# Reading a nanobody interface, replacement by replacement

The starting design is a 120-residue nanobody set against a helix and a neighbouring strand of its target, a cyclic-phosphate processing Receiver domain-containing protein from Bacillales. All structures and binding outcomes here are computer predictions, not measurements.

Target: MIHLYLDDYRRCPKGFKLARNADECLMALQLEEVDILSLDYDLGPSGVTGRDVVTQMINQGLFPREVYLHTSSMCGKKEMYELLYQHKPEYMILHNGPMPAKVAERIAEEYEGV

Starting binder: QVQLVESGGALVQPGGSLRLSCAASGFTLSNYAMSWYRQAPGKEREWVAAISARGDRTSYEDSVKGRFTISRDDARNTVYLQMNSLKPEDTAVYYCARHEWVGDYLVAYWGQGTQVTVSS

A model of the two together, with the target as the first chain:
């Protein structure tokens, strides 16, 4: 099981795998069992966004155990949240915001302990 | 050395069927998720299908759903793509890929490809 961070610009938190674009993110979800997924909306100049990733997650039935949204785009966050909320399985925990520092610190500590 | 060798590409008429094979050597296939991609002339390589390491999850690009089936035979170290109801727009070089995490990066290992041509 992995933790996955979708961002075209930022470095991922310790203990996370990095997807720099939609294709990498979807491939990781297809290949791995994912615990925490943290999504950005803005993925660079191509016009592909985190909403496109969410749409494909829904179409393919690819859901992690827990989702955070770390985007500064208020409209993008709302779109992703509403789509995920409407279609997610009962087991998936969905947050309408970024991962709290305490959660990131816990995962970083678990990574260093391995 | 990691090696992926695709085979089975051919010229077929529209509506026909074809089965592609991807023979893996230099690693144990059962440890890795696998995918198929294709590249038509003048286009970028695009994802077609993926299968999990356990074989219990498959996924397909929308235009091939219901027509293509990815499968694996881990005893033979081989991945397959069964292609039915072929259309001219399926004409492409088809590539098998293995994906592996190297640090935080997802790295793909590609085969050389096999040509599929759908034409009357």
């Amino acid at each position: 099981m992995i933790h996955l961070y979708l961002d075209d610009y930022r470095r991922c938190p310790k203990g996370f795998k990095l997807a720099r674009n939609a294709d990498e993110c979807l491939m990781a979800l297809q290949l791995e069992e994912v615990d925490i997924l943290s999504l950005d909306y803005d993925l660079g100049p191509s016009g592909v966004t985190g909403r496109d990733v969410v749409t494909q997650m829904i179409n393919q039935g690819l859901f992690p155990r827990e989702v955070y949204l770390h985007t500064s785009s208020m409209c993008g966050k709302k779109e992703m949240y509403e789509l995920l909320y409407q279609h997610k399985p009962e087991y998936m925990i969905l947050h309408n915001g970024p991962m709290p520092a305490k959660v990131a610190e816990r995962i970083a500590e678990e990574y260093e302990g391995v | 050395q990691v090696q992926l060798v695709e085979s089975g590409g051919a010229l077929v008429q529209p509506g026909g069927s074809l089965r592609l094979s991807c023979a893996a050597s230099g690693f144990t296939l059962s440890n890795y998720a696998m995918s198929w991609y294709r590249q038509a002339p003048g286009k970028e390589r695009e994802w077609v299908a993926a299968i999990s390491a356990r074989g219990d999850r498959t996924s397909y690009e929308d235009s091939v759903k219901g027509r293509f089936t990815i499968s694996r035979d881990d005893a033979r170290n081989t991945v397959y793509l069964q292609m039915n109801s072929l259309k001219p727009e399926d004409t492409a070089v088809y590539y098998c890929a293995r994906h592996e995490w190297v640090g935080d990066y997802l790295v793909a290992y590609w085969g050389q490809g096999t040509q599929v041509t759908v034409s009357s």

Numbering runs sequentially along each chain, not by an antibody scheme. Binder residues A33, S35, Y37, W47, A50, S59, H99 and L106 gather around M27, Q30 and L31 of the target helix. In the binder's CDR3 loop, W101 lies against target I2, K17, A28 and E32, the backbones of G103 and D104 hydrogen-bond to target K17 and L18, and Y105 rests on target R20.

Each trial is compared with the template, meaning the best design so far.

## Trial 1: H99L and Y105D

If the binder carried H99L and Y105D, would its predicted binding get stronger?

Result: No, it is predicted to weaken greatly.

In the template, these CDR3 residues touch target M27, L31 and R20. With leucine and aspartate in their place, the binder finds no reliable position. Either replacement could be responsible, and neither is kept.

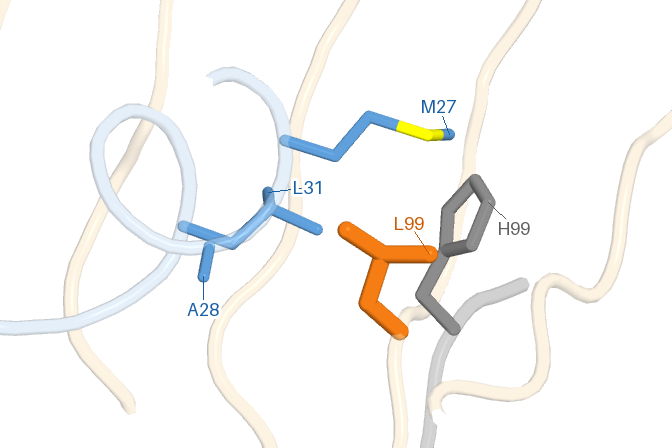
Binder H99L beside target M27, A28 and L31, with the old side chain gray, the new one orange and target residues blue. Only one of the repeated predictions is pictured each time, with dashes for its possible hydrogen bonds; only those that persist from model to model count as bonds in the text.

## Trial 2: R57L and W101L

Does the R57L, W101L variant show enhanced predicted affinity over the template?

Result: No, predicted affinity is sharply diminished.

Binder R57, in CDR2, only grazes the target, whereas W101 packs broadly and hydrogen-bonds to target E32. The variant cannot be placed with confidence. Losing tryptophan is the likelier cause, though the pair does not isolate it.

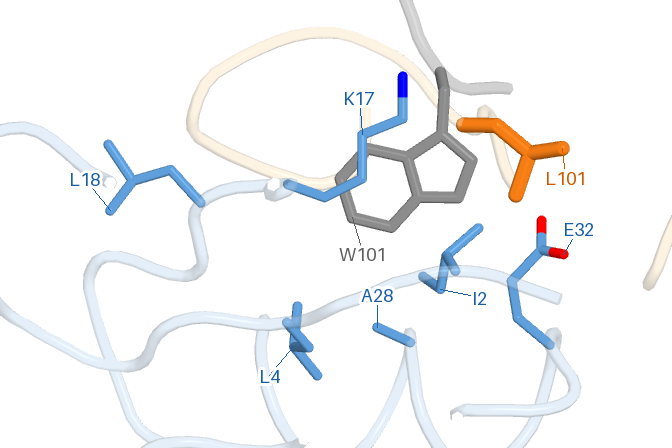
Binder W101L, overlaid on the template's pose, with target I2, L4, K17, L18, A28 and E32.

## Trial 3: S52L

Is the S52L variant expected to bind less well than the template?

Result: Yes, it is expected to bind less well.

Binder S52, in CDR2, just brushes target Q30. With leucine, the docking becomes uncertain, perhaps because a larger, nonpolar side chain suits this partly polar spot poorly.

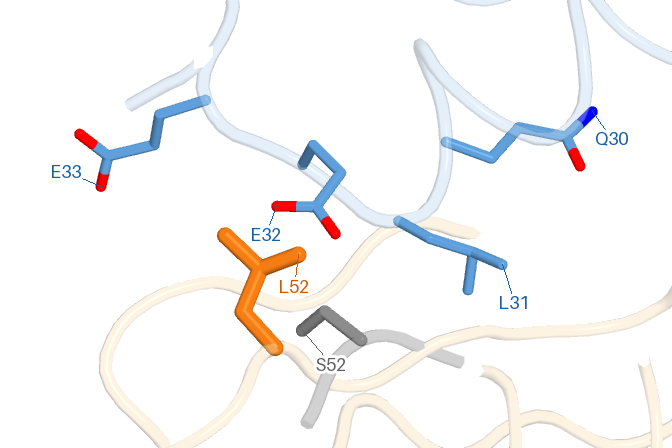
Binder S52L with target Q30, L31, E32 and E33.

## Trial 4: Y105R

Would Y105R strengthen the binder's modelled hold on the target?

Result: Yes, modelled binding gets much stronger.

Where tyrosine rests on target R20, arginine lies against both L18 and R20 and forms a salt bridge with target E24. That attraction apparently outweighs having two positive side chains close together. Elsewhere, binder Y37, W47 and R57 gain contacts with target Q30, L62 and E33, respectively, while some packing on target M27 and L31 is lost. This variant becomes the template.

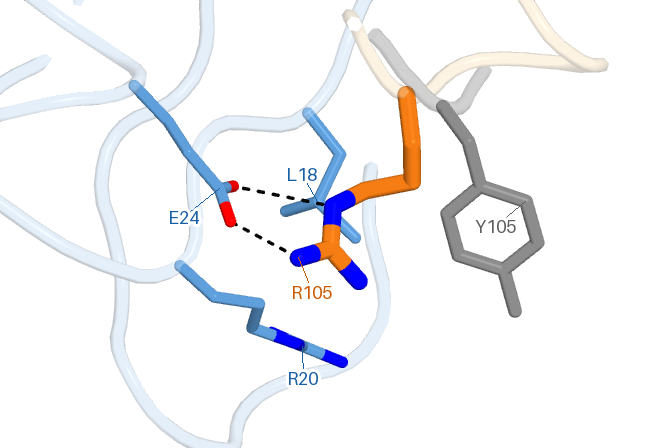
Binder Y105R with target L18, R20 and E24.

## Trial 5: G103L and R105K

Do G103L and R105K together enhance computed affinity?

Result: No, computed affinity is greatly diminished.

Lysine keeps the salt bridge to target E24 but leaves R20. Leucine at binder position 103 loses glycine's backbone hydrogen bond to target K17, and several contacts outside CDR3 also vanish. Glycine may permit a loop shape that leucine resists, but the two effects cannot be separated.

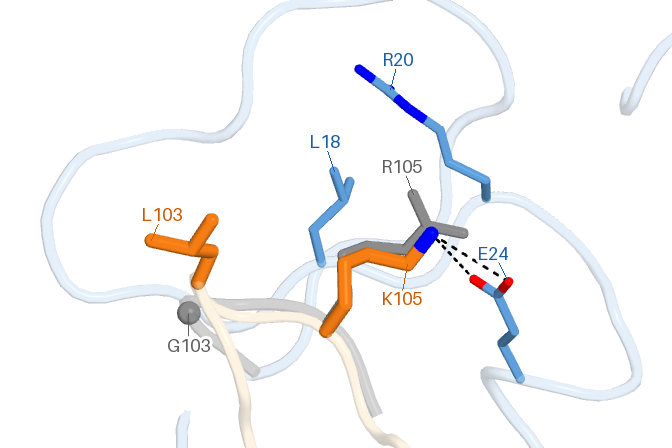
Binder R105K and G103L with target L18, R20 and E24.

## Trial 6: W101Q

Is the W101Q variant predicted to bind less well than the template?

Result: Yes, its predicted binding is far weaker.

Tryptophan spans target I2, K17, A28 and E32, and with glutamine no dependable complex emerges. Glutamine can also donate a hydrogen bond, so this single replacement suggests that the broad aromatic ring matters.

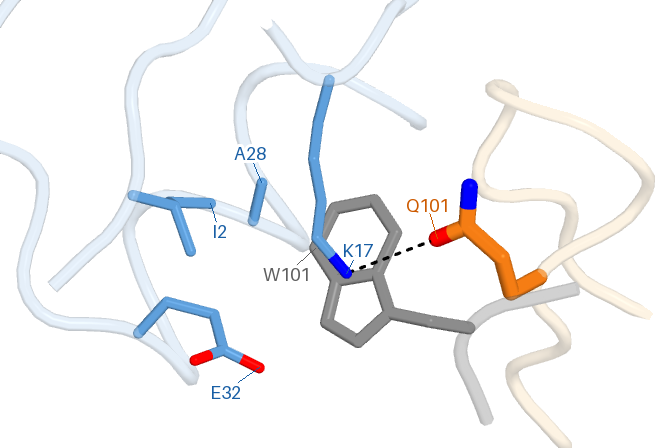
Binder W101Q with target I2, K17, A28 and E32.

## Trial 7: W101E and A108Y

If the binder carried W101E and A108Y, would modelled binding get stronger?

Result: No, it would weaken severely in the model.

Glutamate removes the ring and brings negative charge toward target E32, while tyrosine may crowd the spot where binder A108, in CDR3, meets target M27. The binder's placement becomes unreliable. Losing W101 could suffice, so A108Y cannot be judged separately.

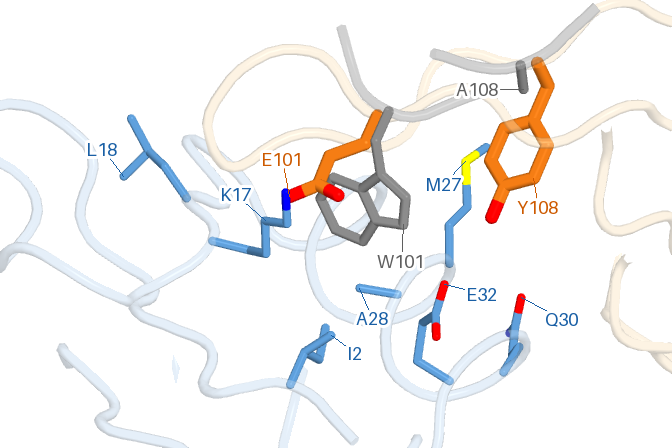
Binder W101E and A108Y, overlaid on the template's pose, with target I2, K17, L18, M27, A28, Q30 and E32.

## Trial 8: S35W and R105M

Does the S35W, R105M variant show enhanced predicted affinity?

Result: No, predicted affinity falls steeply.

Methionine cannot reproduce arginine's salt bridge to target E24. In the binder's CDR1, the small S35 skims target L31, and tryptophan may not fit there. Either could explain why no convincing pose is found.

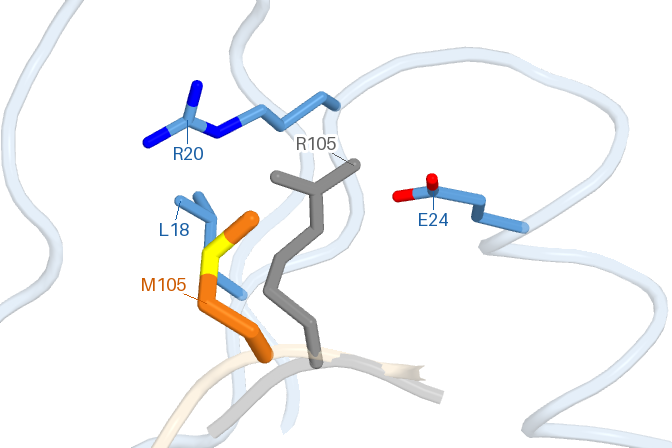
Binder R105M with target L18, R20 and E24.

## Trial 9: A33G and S52N

Is the A33G, S52N variant expected to bind less well than the template?

Result: No, it is expected to bind far better.

Binder N52 packs against target L31, where serine has no lasting contact. Glycine at CDR1 position 33, like alanine, only grazes that leucine. Binder S35 and Y37 return to target M27 and binder S59 meets target Q30, although the Y37 hydrogen bond and contacts with target L62 and E33 go.

Glycine may make room while asparagine adds contact, but neither can claim the gain alone. Both join R105 in the new template.

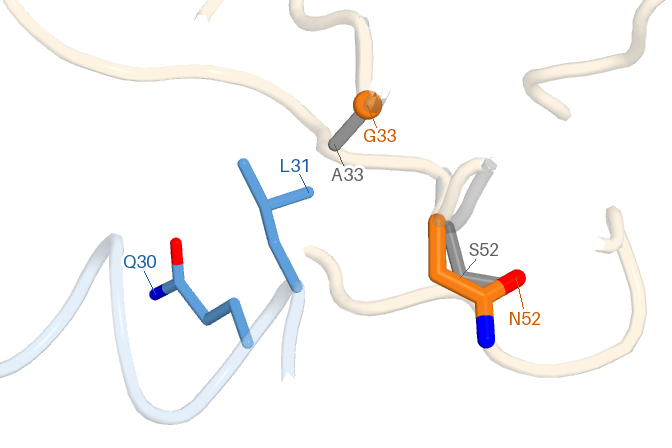
Binder S52N and A33G with target Q30 and L31, the old binder overlaid on the new pose.

## Trial 10: G33F

Would G33F make computed binding stronger?

Result: No, computed binding becomes much weaker.

Phenylalanine reaches target L31 and E32, but binder S35 leaves target M27, binder K65 loses its hydrogen bond to target N59, and binder D104 leaves target K17. The ring probably props the surfaces apart.

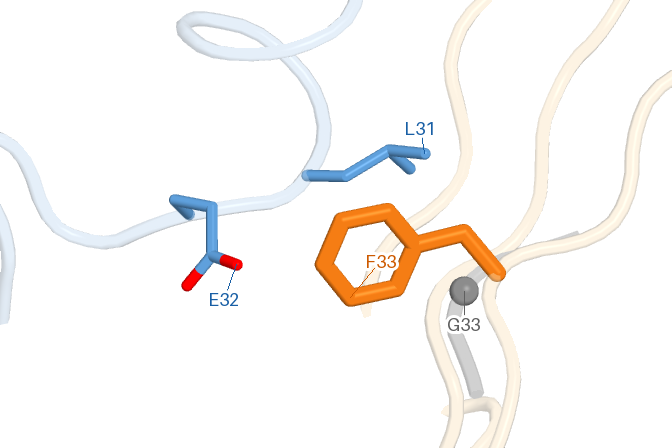
Binder G33F with target L31 and E32.

## Trial 11: D104Y

Does D104Y enhance modelled affinity over the template?

Result: No, modelled affinity is comparable.

Both residues lie against target K17 and L18 and make the same backbone-to-backbone hydrogen bond with L18. Such a bond needs no particular side chain, which may explain the tolerance. The template keeps D104.

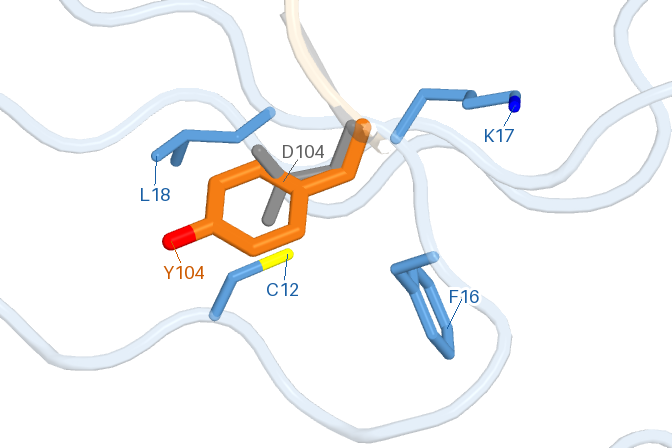
Binder D104Y with target C12, F16, K17 and L18.

## Trial 12: R105L and L106D

With R105L and L106D, is the binder predicted to bind less well?

Result: Yes, predicted binding is far poorer.

The pair removes the charge that meets target E24 and puts a carboxylate where binder L106 covers nonpolar target M27 and A28. Both changes are plausibly costly, and the variant has no trustworthy pose.

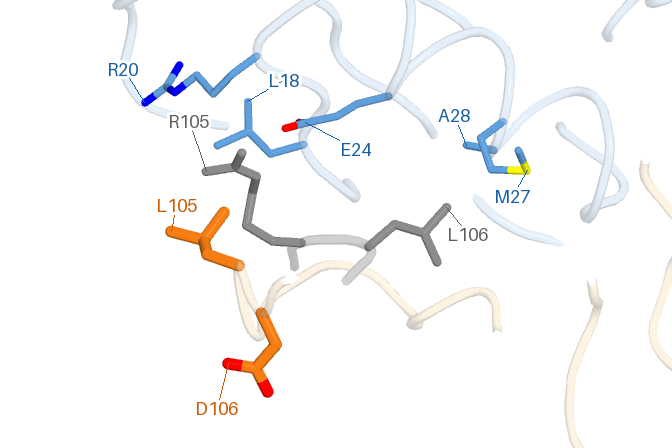
Binder R105L and L106D, overlaid on the template's pose, with target L18, R20, E24, M27 and A28.

## Trial 13: R54K and D104E

If the binder carried R54K and D104E, would predicted binding get stronger?

Result: No, it is predicted to stay about the same.

Both replacements preserve charge. Neither residue at CDR2 position 54 steadily touches the target. Binder E104 trades packing on target K17 for C12 while keeping the backbone bond to L18. The template is unchanged.

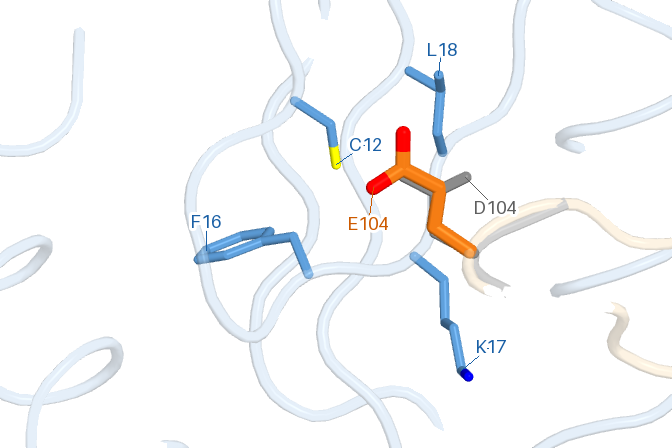
Binder D104E with target C12, F16, K17 and L18.

## Trial 14: R57Q

Does the R57Q variant show enhanced computed affinity?

Result: No, computed affinity is comparable.

Arginine hydrogen-bonds to the backbone of target E32, and glutamine instead to the backbone of target L29 and Q30. One polar contact seems to substitute for another, with no need for positive charge. The template retains R57.

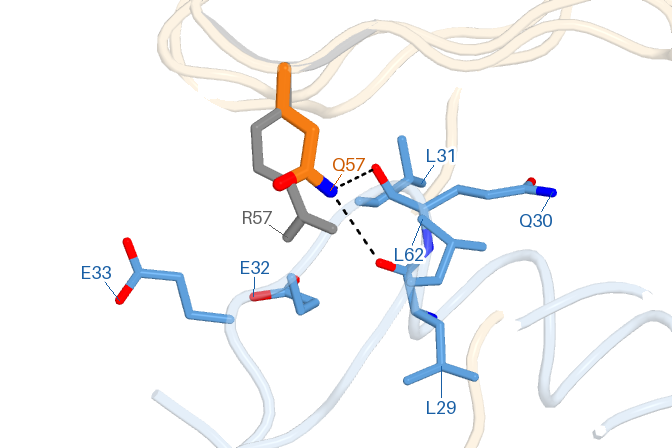
Binder R57Q with target L29, Q30, L31, E32, E33 and L62.

## Trial 15: D104S and L106W

Is the D104S, L106W variant expected to bind less well than the template?

Result: Yes, it is expected to bind less well.

Serine keeps the backbone bond to target L18 but loses aspartate's packing. Tryptophan extends leucine's contacts to target E24 and L31, yet binder W101 stops packing against target E32. The new ring may disturb W101, though serine could share the blame.

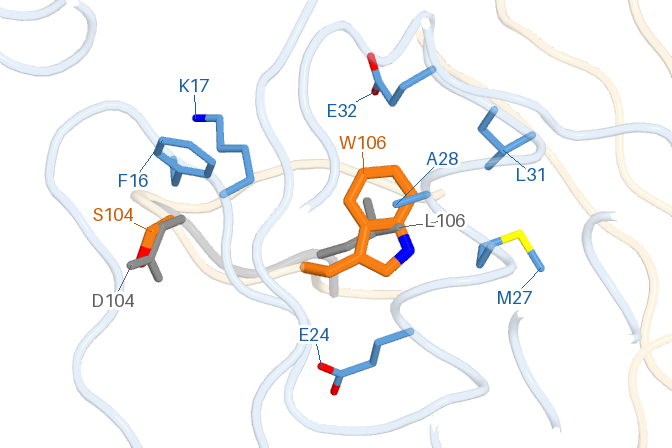
Binder L106W and D104S with target F16, K17, E24, M27, A28, L31 and E32.

## Trial 16: N52I

Would N52I strengthen modelled binding?

Result: No, modelled binding weakens instead.

Isoleucine keeps asparagine's contact with target L31 and adds E32 and E33, while binder S35 loses target M27. A branched, nonpolar side chain may sit poorly beside two glutamates, which would also fit the S52L outcome.

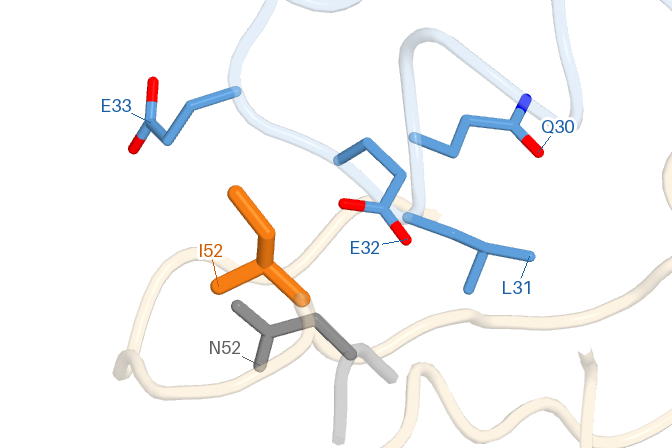
Binder N52I with target Q30, L31, E32 and E33.

## Trial 17: G33Y

Is the G33Y variant predicted to bind less well than the template?

Result: Yes, it is predicted to bind far less well.

Tyrosine presses on target L31, which glycine hardly reaches, but binder N52 loses that residue and binder S35 loses target M27. As with phenylalanine, bulk here seems to displace more useful contacts.

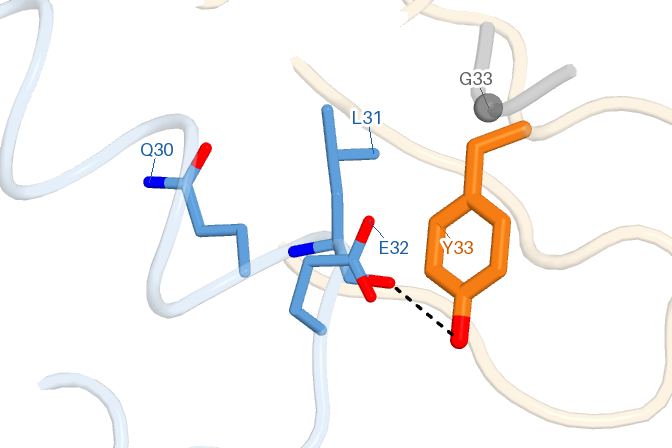
Binder G33Y with target Q30, L31 and E32.

## What this target wants from a binder

The best design carries A33G, S52N and Y105R. It is predicted to bind far better than the starting design, with a confidently modelled interface.

Final binder: QVQLVESGGALVQPGGSLRLSCAASGFTLSNYGMSWYRQAPGKEREWVAAINARGDRTSYEDSVKGRFTISRDDARNTVYLQMNSLKPEDTAVYYCARHEWVGDRLVAYWGQGTQVTVSS

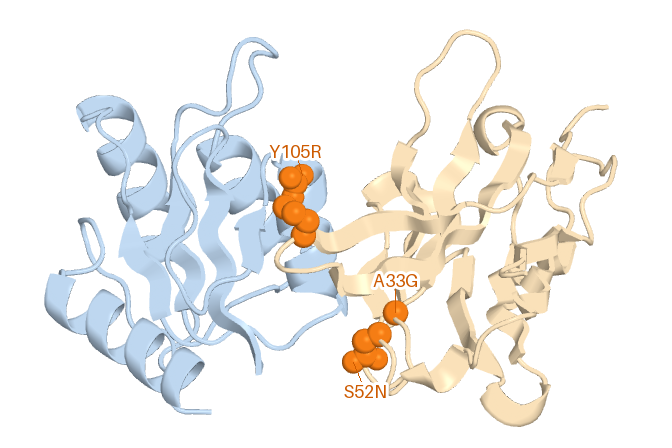
The whole final complex, with the target pale blue, the binder pale orange and side chains that differ from the start as orange spheres.

In the binder's CDR3, the predictions favor tryptophan at 101, spanning target I2, K17, A28 and E32, and arginine at 105, pairing with target E24. Binder H99 and L106 cover the nonpolar face of the target helix, and binder G103 bonds to target K17. These three seem worth keeping, although each is tested only alongside another replacement.

Around target M27, Q30 and L31, the predictions favor glycine at binder position 33 combined with polar asparagine at 52, supported by binder S35, Y37, W47 and S59. There is more freedom where hydrogen bonds go to the target's backbone: binder position 104 accepts tyrosine or glutamate, and 57 accepts glutamine.

The predictions disfavor replacing binder W101, aromatic rings at 33, and leucine or isoleucine at 52. They also caution against larger side chains that touch more of the target while costing their neighbours contact.